Fitting a Minibinder to a Hydrophobic Site on a SleB Domain Protein

A surface rich in leucine, isoleucine, valine and phenylalanine poses a problem of fit. Burying such side chains away from water is favorable, but they offer no hydrogen bonds to orient a partner, which must rely on shape, exposed backbone and nearby polar groups. The site considered here is of this kind and belongs to a cell wall hydrolase SleB domain-containing protein.

Target sequence: MPSAQVLAFLLVSLFHANVPASAGAVNATITEFASQSYLNGSLKLSSSQRKELECYTKVIWFEARGESKHGKILVANVVRNRIKFGKPFANTVCDVVYQRNQFAWTREVKKKNAQWKNIVKTNWKTESKQVWDAMNVAISFALLDAPDVTDATHFCTATEKCNFKRVVGRGTYGGHKFYKYLGNK

The binder has 65 residues arranged in three helices.

Starting sequence: MTDEEQEAAIQEAMRLADEIAARGGKPSRASDEFHRLLQQGRRELPAREFGELLVELINRLKAAS

The predicted pose of the binder on its target:
């Protein structure tokens, strides 16, 4: 039986033989298998990788639990866009997600302290697709440099009045309206 | 695994990759072979070793970008 090291060399070699046009399919494949290993506890990430992934899973779950996979991607992309924008946003995933007054659920003690493993345990039997999609999107953004699909920095519920200042619209998708912040200048 | 076995596996992987490229196949063929190898790894390796393989691939892909 080939060792994990031998299989890794084989997979890396096969990846390098592929023209760059197949890189997206390779990343999608790794994301699927990584999601399975994360679900069963066998994906041994570094401390910083685990923290970033946890924060992505939570923002996706609490802001886009019922959205399609693409709607979840949009929310994850907003978080990353805030990091890229810089001030007034924080500069790490977790600091953006937990930034004061940005996401109401972060003030609820149960949600603030929730762990993804327990969200999975609670919701897998009744919402396995939503759990899977949230985890898959989070892994793609945290670990594999998911491509940008929006430049939006803000969103709100589509039926809500959104009083964001200095923004331009970026459309509605699912239950969210998206906006891009123009900055103070 | 011995150094000789590692080198043999690397040479076999390079030969397989060249054969796939020489067929003039679509990107989907190469990604199908990649998927098959990952499925084989999940099936044949203990879950912990397979998880380590995935982390290694992830880290190598980040270093290459």

Each mutant carries substitutions in the binder and is compared with the reference, the best design so far, from which it is made. All structures, and all gains, losses and unchanged outcomes, are computed estimates rather than measurements.

The first mutant changes leucine 54 to valine and arginine 60 to leucine, both in helix 3. Leu54 rests against target Phe33 and Leu43, while Arg60 only grazes target Val12. Predicted binding is far weaker. No reliable bound arrangement emerges, so there are no new contacts to inspect. The shorter valine may leave a gap in the interface, although the two substitutions cannot be separated.

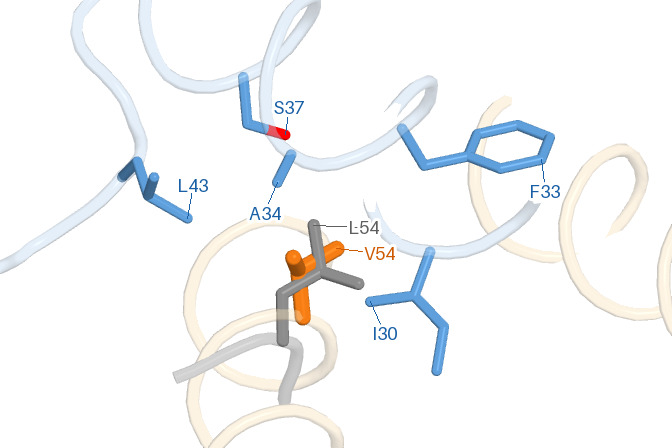
Leucine 54 to valine, with the old side chain in gray, the new one in orange, and target residues including Phe33, Ala34 and Leu43 in blue. The close-ups each come from a single predicted structure, whose polar contacts are dashed; a bond that most other predictions lack is treated as absent in the text.

Earlier in the same helix, the second mutant changes glutamate 49 to tyrosine and phenylalanine 50 to arginine. Glu49 brushes target Ala4, and Phe50 lies against target Phe33. The pair is predicted to be severely damaging, and the binder cannot be placed with confidence. One plausible cause is the exchange of an aromatic contact for a charge that is costly to bury.

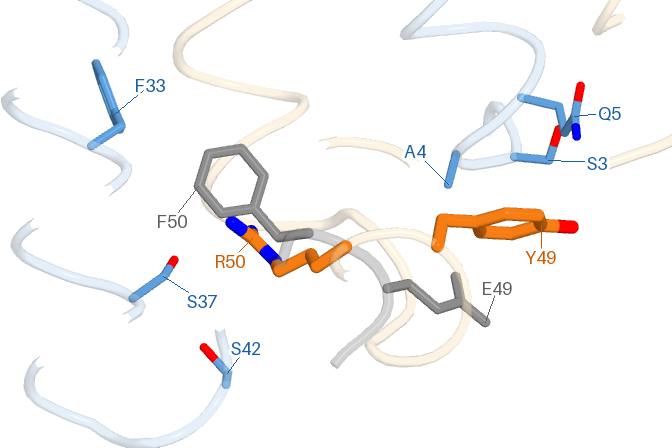
Glutamate 49 to tyrosine and phenylalanine 50 to arginine, overlaid on the reference pose near target Ala4, Phe33 and Ser37.

The third mutant combines histidine 35 to valine in helix 2 with valine 55 to asparagine in helix 3. His35 contacts target Thr29 and Phe33, and Val55 contacts target Leu43. This mutant is predicted to bind worse. Val35 keeps only the Thr29 contact, while Asn55 leaves Leu43 to lie against target Lys44 and hydrogen-bond to its backbone. A new hydrogen bond need not repay lost nonpolar packing, since both partners must first give up water.

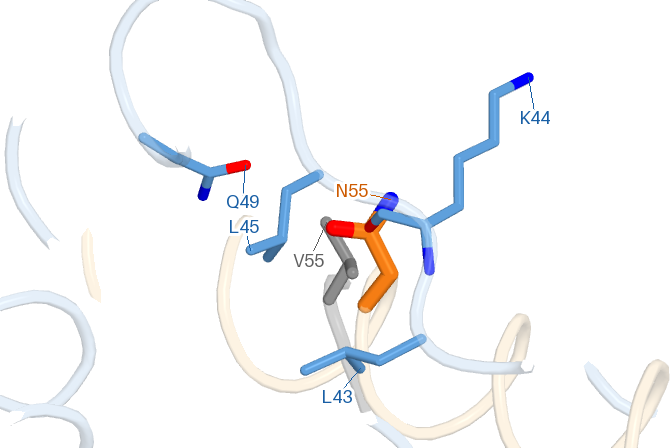
Valine 55 to asparagine, with target Leu43, Lys44, Leu45 and Gln49.

The fourth mutant changes lysine 62 to phenylalanine near the end of helix 3, where the lysine lightly touches target Ala142 and Leu143. The predicted effect is strongly negative, with no dependable model of the complex. Nonpolar neighbors do not guarantee room for a rigid ring, and a flexible, water-loving side chain may suit this edge better.

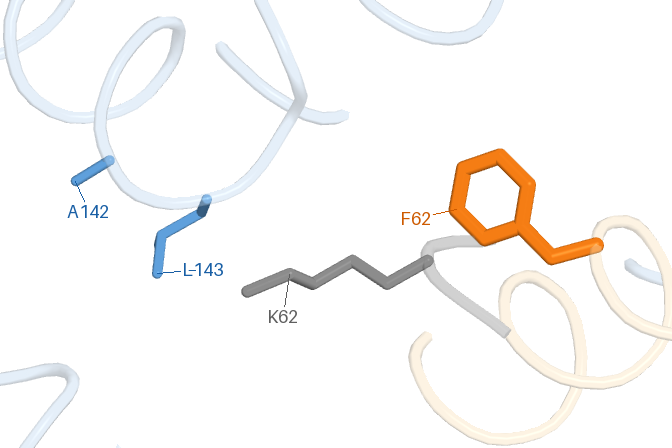
Lysine 62 to phenylalanine, overlaid on the reference pose beside target Ala142 and Leu143.

The fifth mutant changes histidine 35 to valine alone, removing the imidazole ring that touches target Thr29 and Phe33. It is predicted to bind better and becomes the reference. Val35 touches only Thr29, but binder Leu38, Gln40 and Leu54 gain contacts with target Ile30, Met1 and Ala34, respectively. Binder Pro27, Phe34 and Leu61 lose theirs with target Ser22, Thr29 and Ile30. A less polar side chain may let helix 2 settle more favorably. The result also implicates Asn55 in the third mutant's decline.

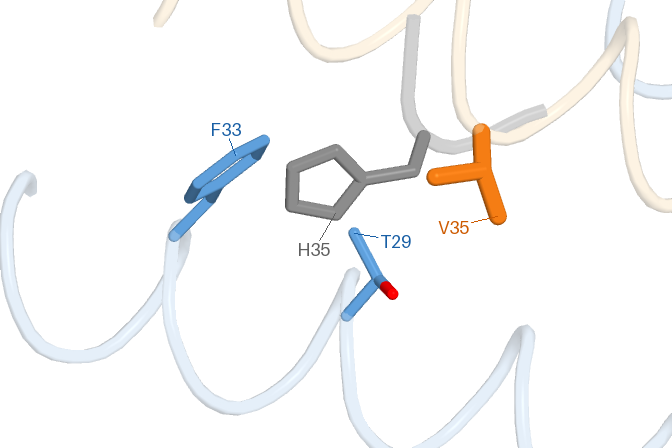
Histidine 35 to valine, with target Thr29 and Phe33.

The sixth mutant changes valine 35 to phenylalanine and glutamine 40 to serine, both in helix 2. Val35 touches target Thr29, and Gln40 touches target Met1. Together the substitutions are predicted to boost binding, and both are carried forward. Phe35 spans target Thr29 and Phe33, while Ser40 makes no lasting contact. The binder shifts, bringing its Ala17 and Ile20 onto target Val26 and its Phe34 back onto Thr29, while shedding contacts with target Leu10, Leu11 and Asn18. A nonpolar ring beside Phe33 is an attractive explanation, but Ser40 may contribute.

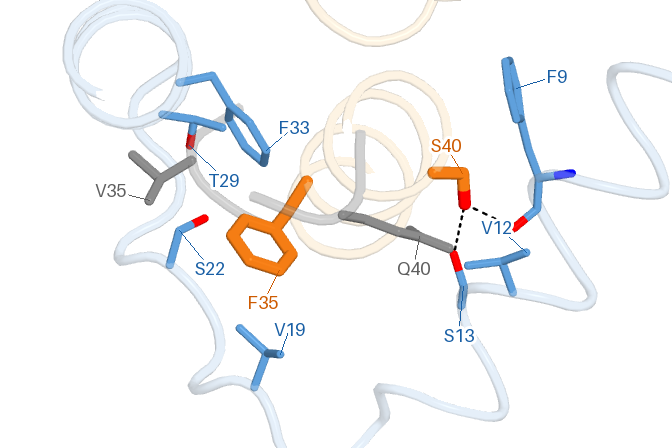
Valine 35 to phenylalanine and glutamine 40 to serine, with the old binder overlaid on the new pose near target Phe9, Val12, Thr29 and Phe33.

The seventh mutant changes aspartate 32 to leucine and arginine 43 to glutamate, at helix 2 positions that have no persistent target contact. Predicted binding is weaker. The binder moves, Leu32 just reaches target Phe15 and Asn18, and Glu43 finds no partner. These contacts do not explain the loss.

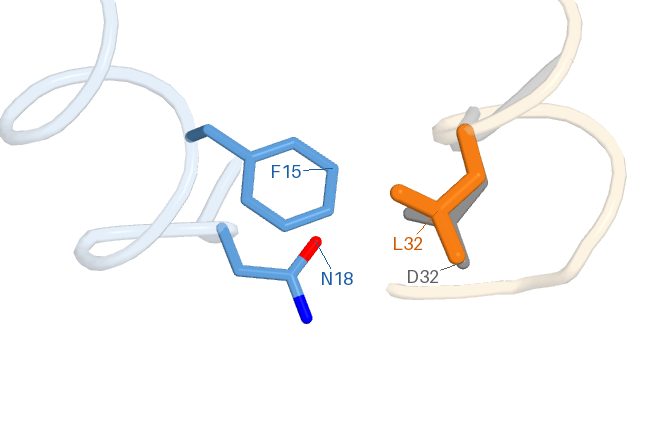
Aspartate 32 to leucine, with the old binder overlaid on the new pose near target Phe15 and Asn18.

In the loop before helix 2, the eighth mutant changes proline 27 to arginine. In the current reference, this proline makes no consistent contact with the target. The substitution is predicted to diminish binding sharply. Arg27 forms a hydrogen bond to the backbone of target Ala17, and the binder changes position. Because proline restricts backbone rotation, it may help to set the angle between the helices even without touching the target.

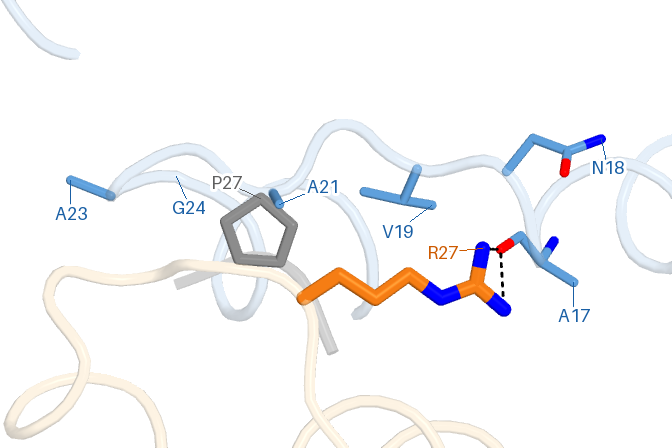
Proline 27 to arginine, with target residues including Ala17, Asn18 and Val19.

The ninth mutant changes methionine 1 to arginine at the binder's amino terminus and aspartate 32 to glutamate in helix 2. Neither original residue now has a stable partner on the target. This mutant is predicted to bind far worse and yields no trustworthy complex. The contacts of the reference offer no reason for so large an effect.

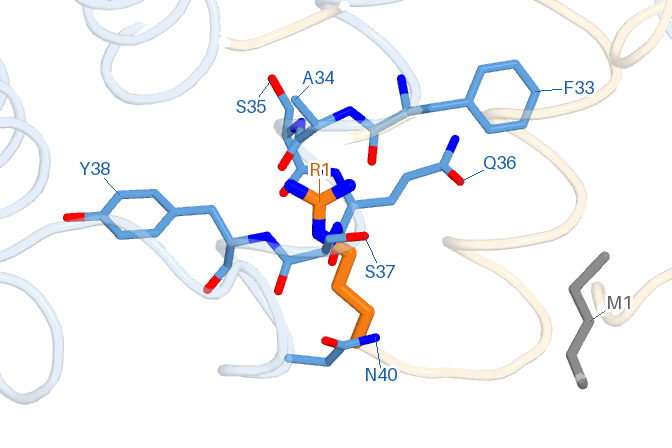
Methionine 1 to arginine, overlaid on the reference pose with target residues including Phe33, Gln36 and Ser37.

The tenth mutant changes phenylalanine 35 to tryptophan and arginine 43 to valine, both in helix 2. Phe35 covers target Thr29 and Phe33, whereas Arg43 has no regular contact. The predicted effect is large and negative, and the binding arrangement is left uncertain. The double ring of tryptophan may be too bulky, or valine, a poorer helix former than arginine, may unsettle the helix at position 43.

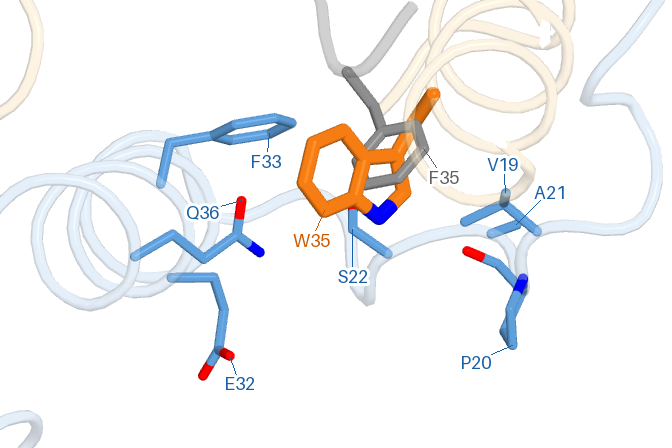
Phenylalanine 35 to tryptophan, overlaid on the reference pose with target residues including Glu32, Phe33 and Gln36.

The eleventh mutant changes phenylalanine 35 to tyrosine and glycine 41 to tyrosine, again in helix 2. Phe35 sits against target Thr29 and Phe33, and Gly41 makes no sustained contact. The combination is predicted to be advantageous and becomes the reference. Tyr35 retains both partners, while Tyr41 acquires none. As the binder shifts, its Val55 gains target Leu45 and its Leu38 loses target Ile30. Tyr35 may preserve ring packing while offering a hydroxyl to water, and replacing flexible glycine may steady the helix. Either could account for the gain.

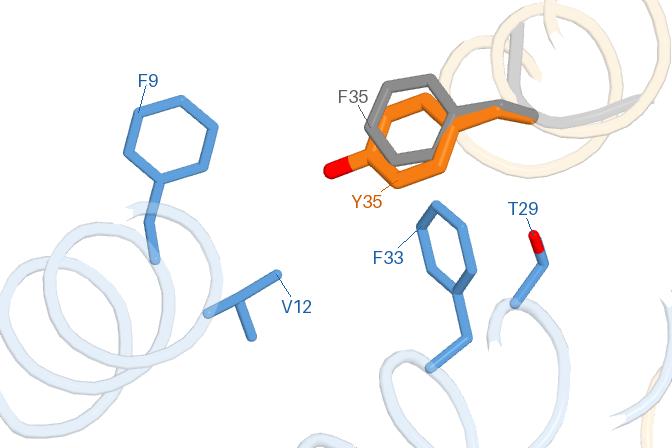
Phenylalanine 35 to tyrosine, with the old binder overlaid on the new pose near target Phe9, Val12, Thr29 and Phe33.

The twelfth mutant changes phenylalanine 50 to arginine by itself, replacing the helix 3 ring that meets target Phe33. Predicted binding is much weaker, and no convincing complex forms in the model. This substitution is therefore enough to cause a loss like that of the second mutant, probably because a charged group is a poor replacement in the nonpolar cluster around Phe33.

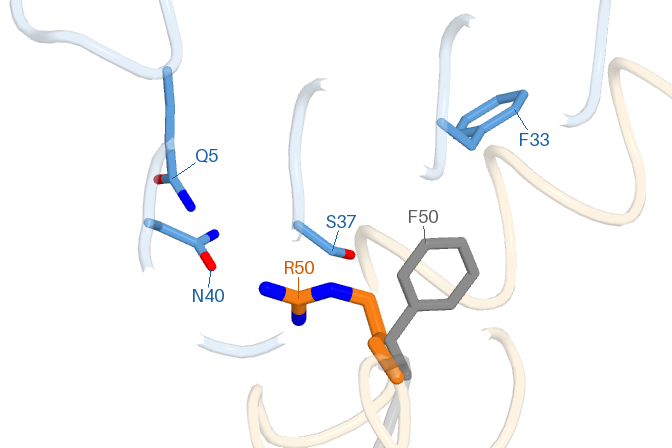
Phenylalanine 50 to arginine, overlaid on the reference pose near target Gln5, Phe33, Ser37 and Asn40.

The thirteenth mutant changes tyrosine 35 to leucine and phenylalanine 50 to methionine. Both rings contact target Phe33, and Tyr35 also meets target Thr29. The pair is predicted to diminish binding greatly. Both new side chains still reach Phe33, but Leu35 trades Thr29 for target His16. The binder moves and loses a backbone hydrogen bond that joins its loop residue Gly25 to target Ala25 in the reference. Hydrophobicity alone seems insufficient, and shape may matter at one or both positions.

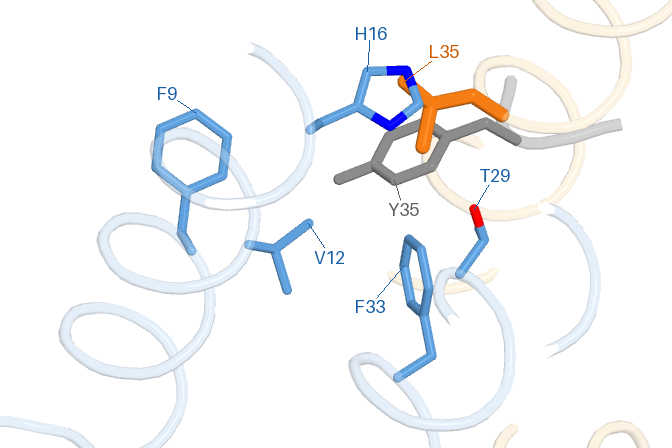
Tyrosine 35 to leucine, with target residues including His16, Thr29 and Phe33.

The fourteenth mutant changes phenylalanine 34 to histidine and glutamine 39 to leucine in helix 2. Phe34 nestles among target Val26, Thr29 and Ile30, and Gln39 leans on target Phe33. This design is predicted to bind much worse. Leu39 keeps the Phe33 contact, but His34 now meets target Leu14, Phe15 and Asn18. In the shifted complex, binder Leu54 gains target Leu43, Val55 loses target Leu45, and the Gly25 hydrogen bond disappears. The smaller, more polar histidine is probably a poor match for the patch that Phe34 covers, though Leu39 may share responsibility.

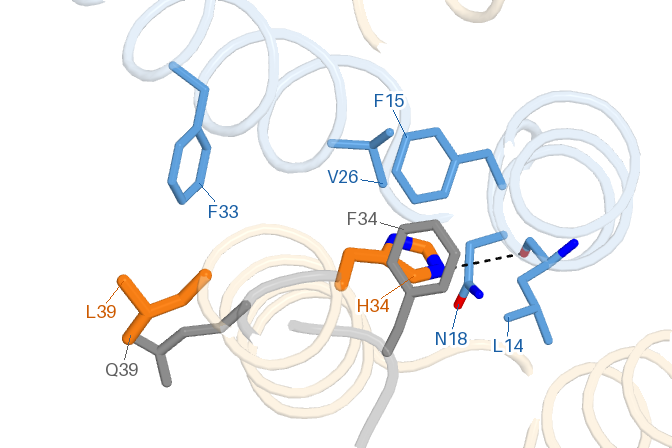
Phenylalanine 34 to histidine and glutamine 39 to leucine, with the old binder overlaid on the new pose near target Leu14, Phe15, Asn18, Val26 and Phe33.

The fifteenth mutant changes serine 31 to isoleucine in helix 2 and arginine 48 to serine in helix 3. Ser31 skims target Ala25, and Arg48 makes marginal contact with target Ser42 and Lys44. The predicted effect is negative. Ile31 presses against Ala25, while Ser48 retains only a light touch on Ser42. The binder shifts, its Leu54 gains target Leu43, and its Gly25 again loses the hydrogen bond. Extra bulk beside Ala25 may push the two backbones apart, although the effect of removing Arg48 is not isolated.

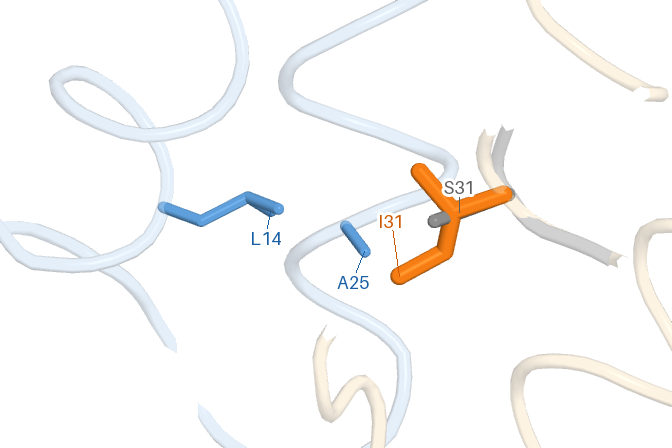
Serine 31 to isoleucine, with the old binder overlaid on the new pose near target Leu14 and Ala25.

The sixteenth mutant changes asparagine 59 to serine in helix 3, where the asparagine hydrogen-bonds to target Gln49. The substitution is predicted to be tolerated, with binding about the same, and the reference is retained. Ser59 makes no lasting contact. The lost bond appears to contribute little, perhaps because water can satisfy the same groups.

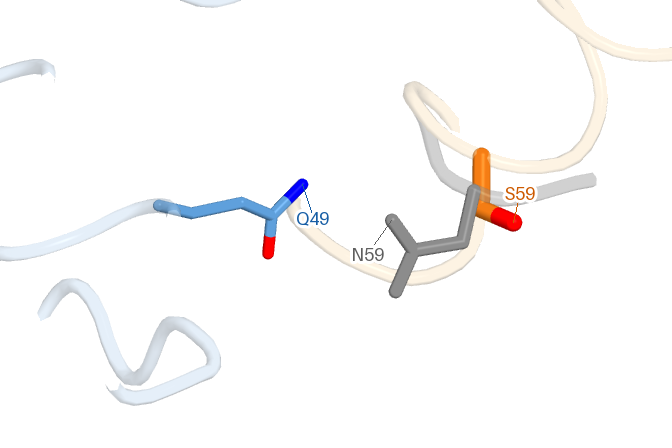
Asparagine 59 to serine, with target Gln49.

The seventeenth mutant changes tyrosine 35 to arginine and leucine 38 to tyrosine in helix 2. Both original residues lie against target Phe33, and Tyr35 also covers target Thr29. The substitutions are predicted to be highly damaging, leaving no well-defined bound position. Burying a charge, crowding the interface with a larger ring, or both could be responsible.

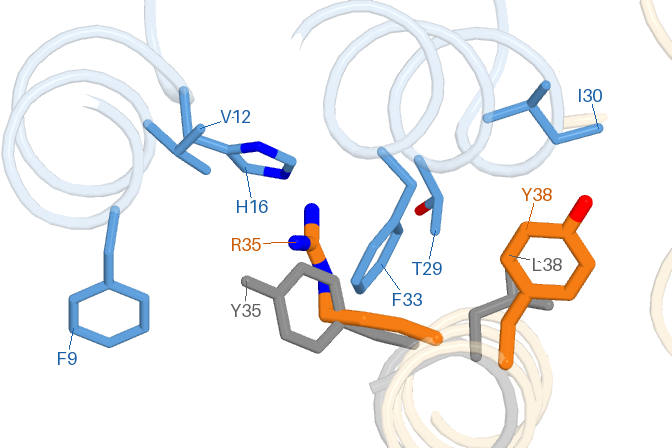
Tyrosine 35 to arginine and leucine 38 to tyrosine, overlaid on the reference pose near target Thr29, Ile30 and Phe33.

The best design is the eleventh mutant, whose predicted binding is far stronger than that of the starting design and whose interface is modelled with confidence. Its net substitutions are histidine 35 to tyrosine, glutamine 40 to serine and glycine 41 to tyrosine.

Final sequence: MTDEEQEAAIQEAMRLADEIAARGGKPSRASDEFYRLLQSYRRELPAREFGELLVELINRLKAAS

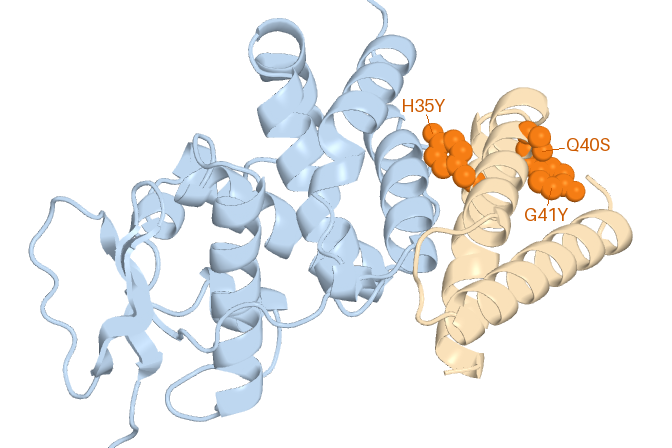
The final complex, with the target in pale blue, the binder in pale orange and the side chains that differ from the start as orange spheres.

The predictions favor a binder that surrounds target Phe33 with well-fitted, largely nonpolar side chains. Binder Tyr35, Leu38, Phe50 and Leu54 form this cluster, bordered by Gln39 and by Arg42, which also hydrogen-bonds to target Gln36. Position 50 favors phenylalanine over arginine. At position 35, valine improves on histidine, and the best designs carry phenylalanine or tyrosine, each introduced alongside another substitution. On either side, the predictions favor binder Phe34 against target Val26, Thr29 and Ile30, and nonpolar Val55 against target Leu43 through Leu45. Binder Ala17, Ile20 and Ile58 extend the packing but remain untested.

Among polar contacts, loss of the backbone bond between binder Gly25 and target Ala25 repeatedly accompanies weaker predicted binding, whereas the bond from binder Asn59 appears dispensable. The predictions also favor keeping binder Pro27 and Lys62, despite their scant contact with the target. They argue against new charges or oversized rings in the central cluster, and against polar replacements at positions 34 and 55, even when a new hydrogen bond results.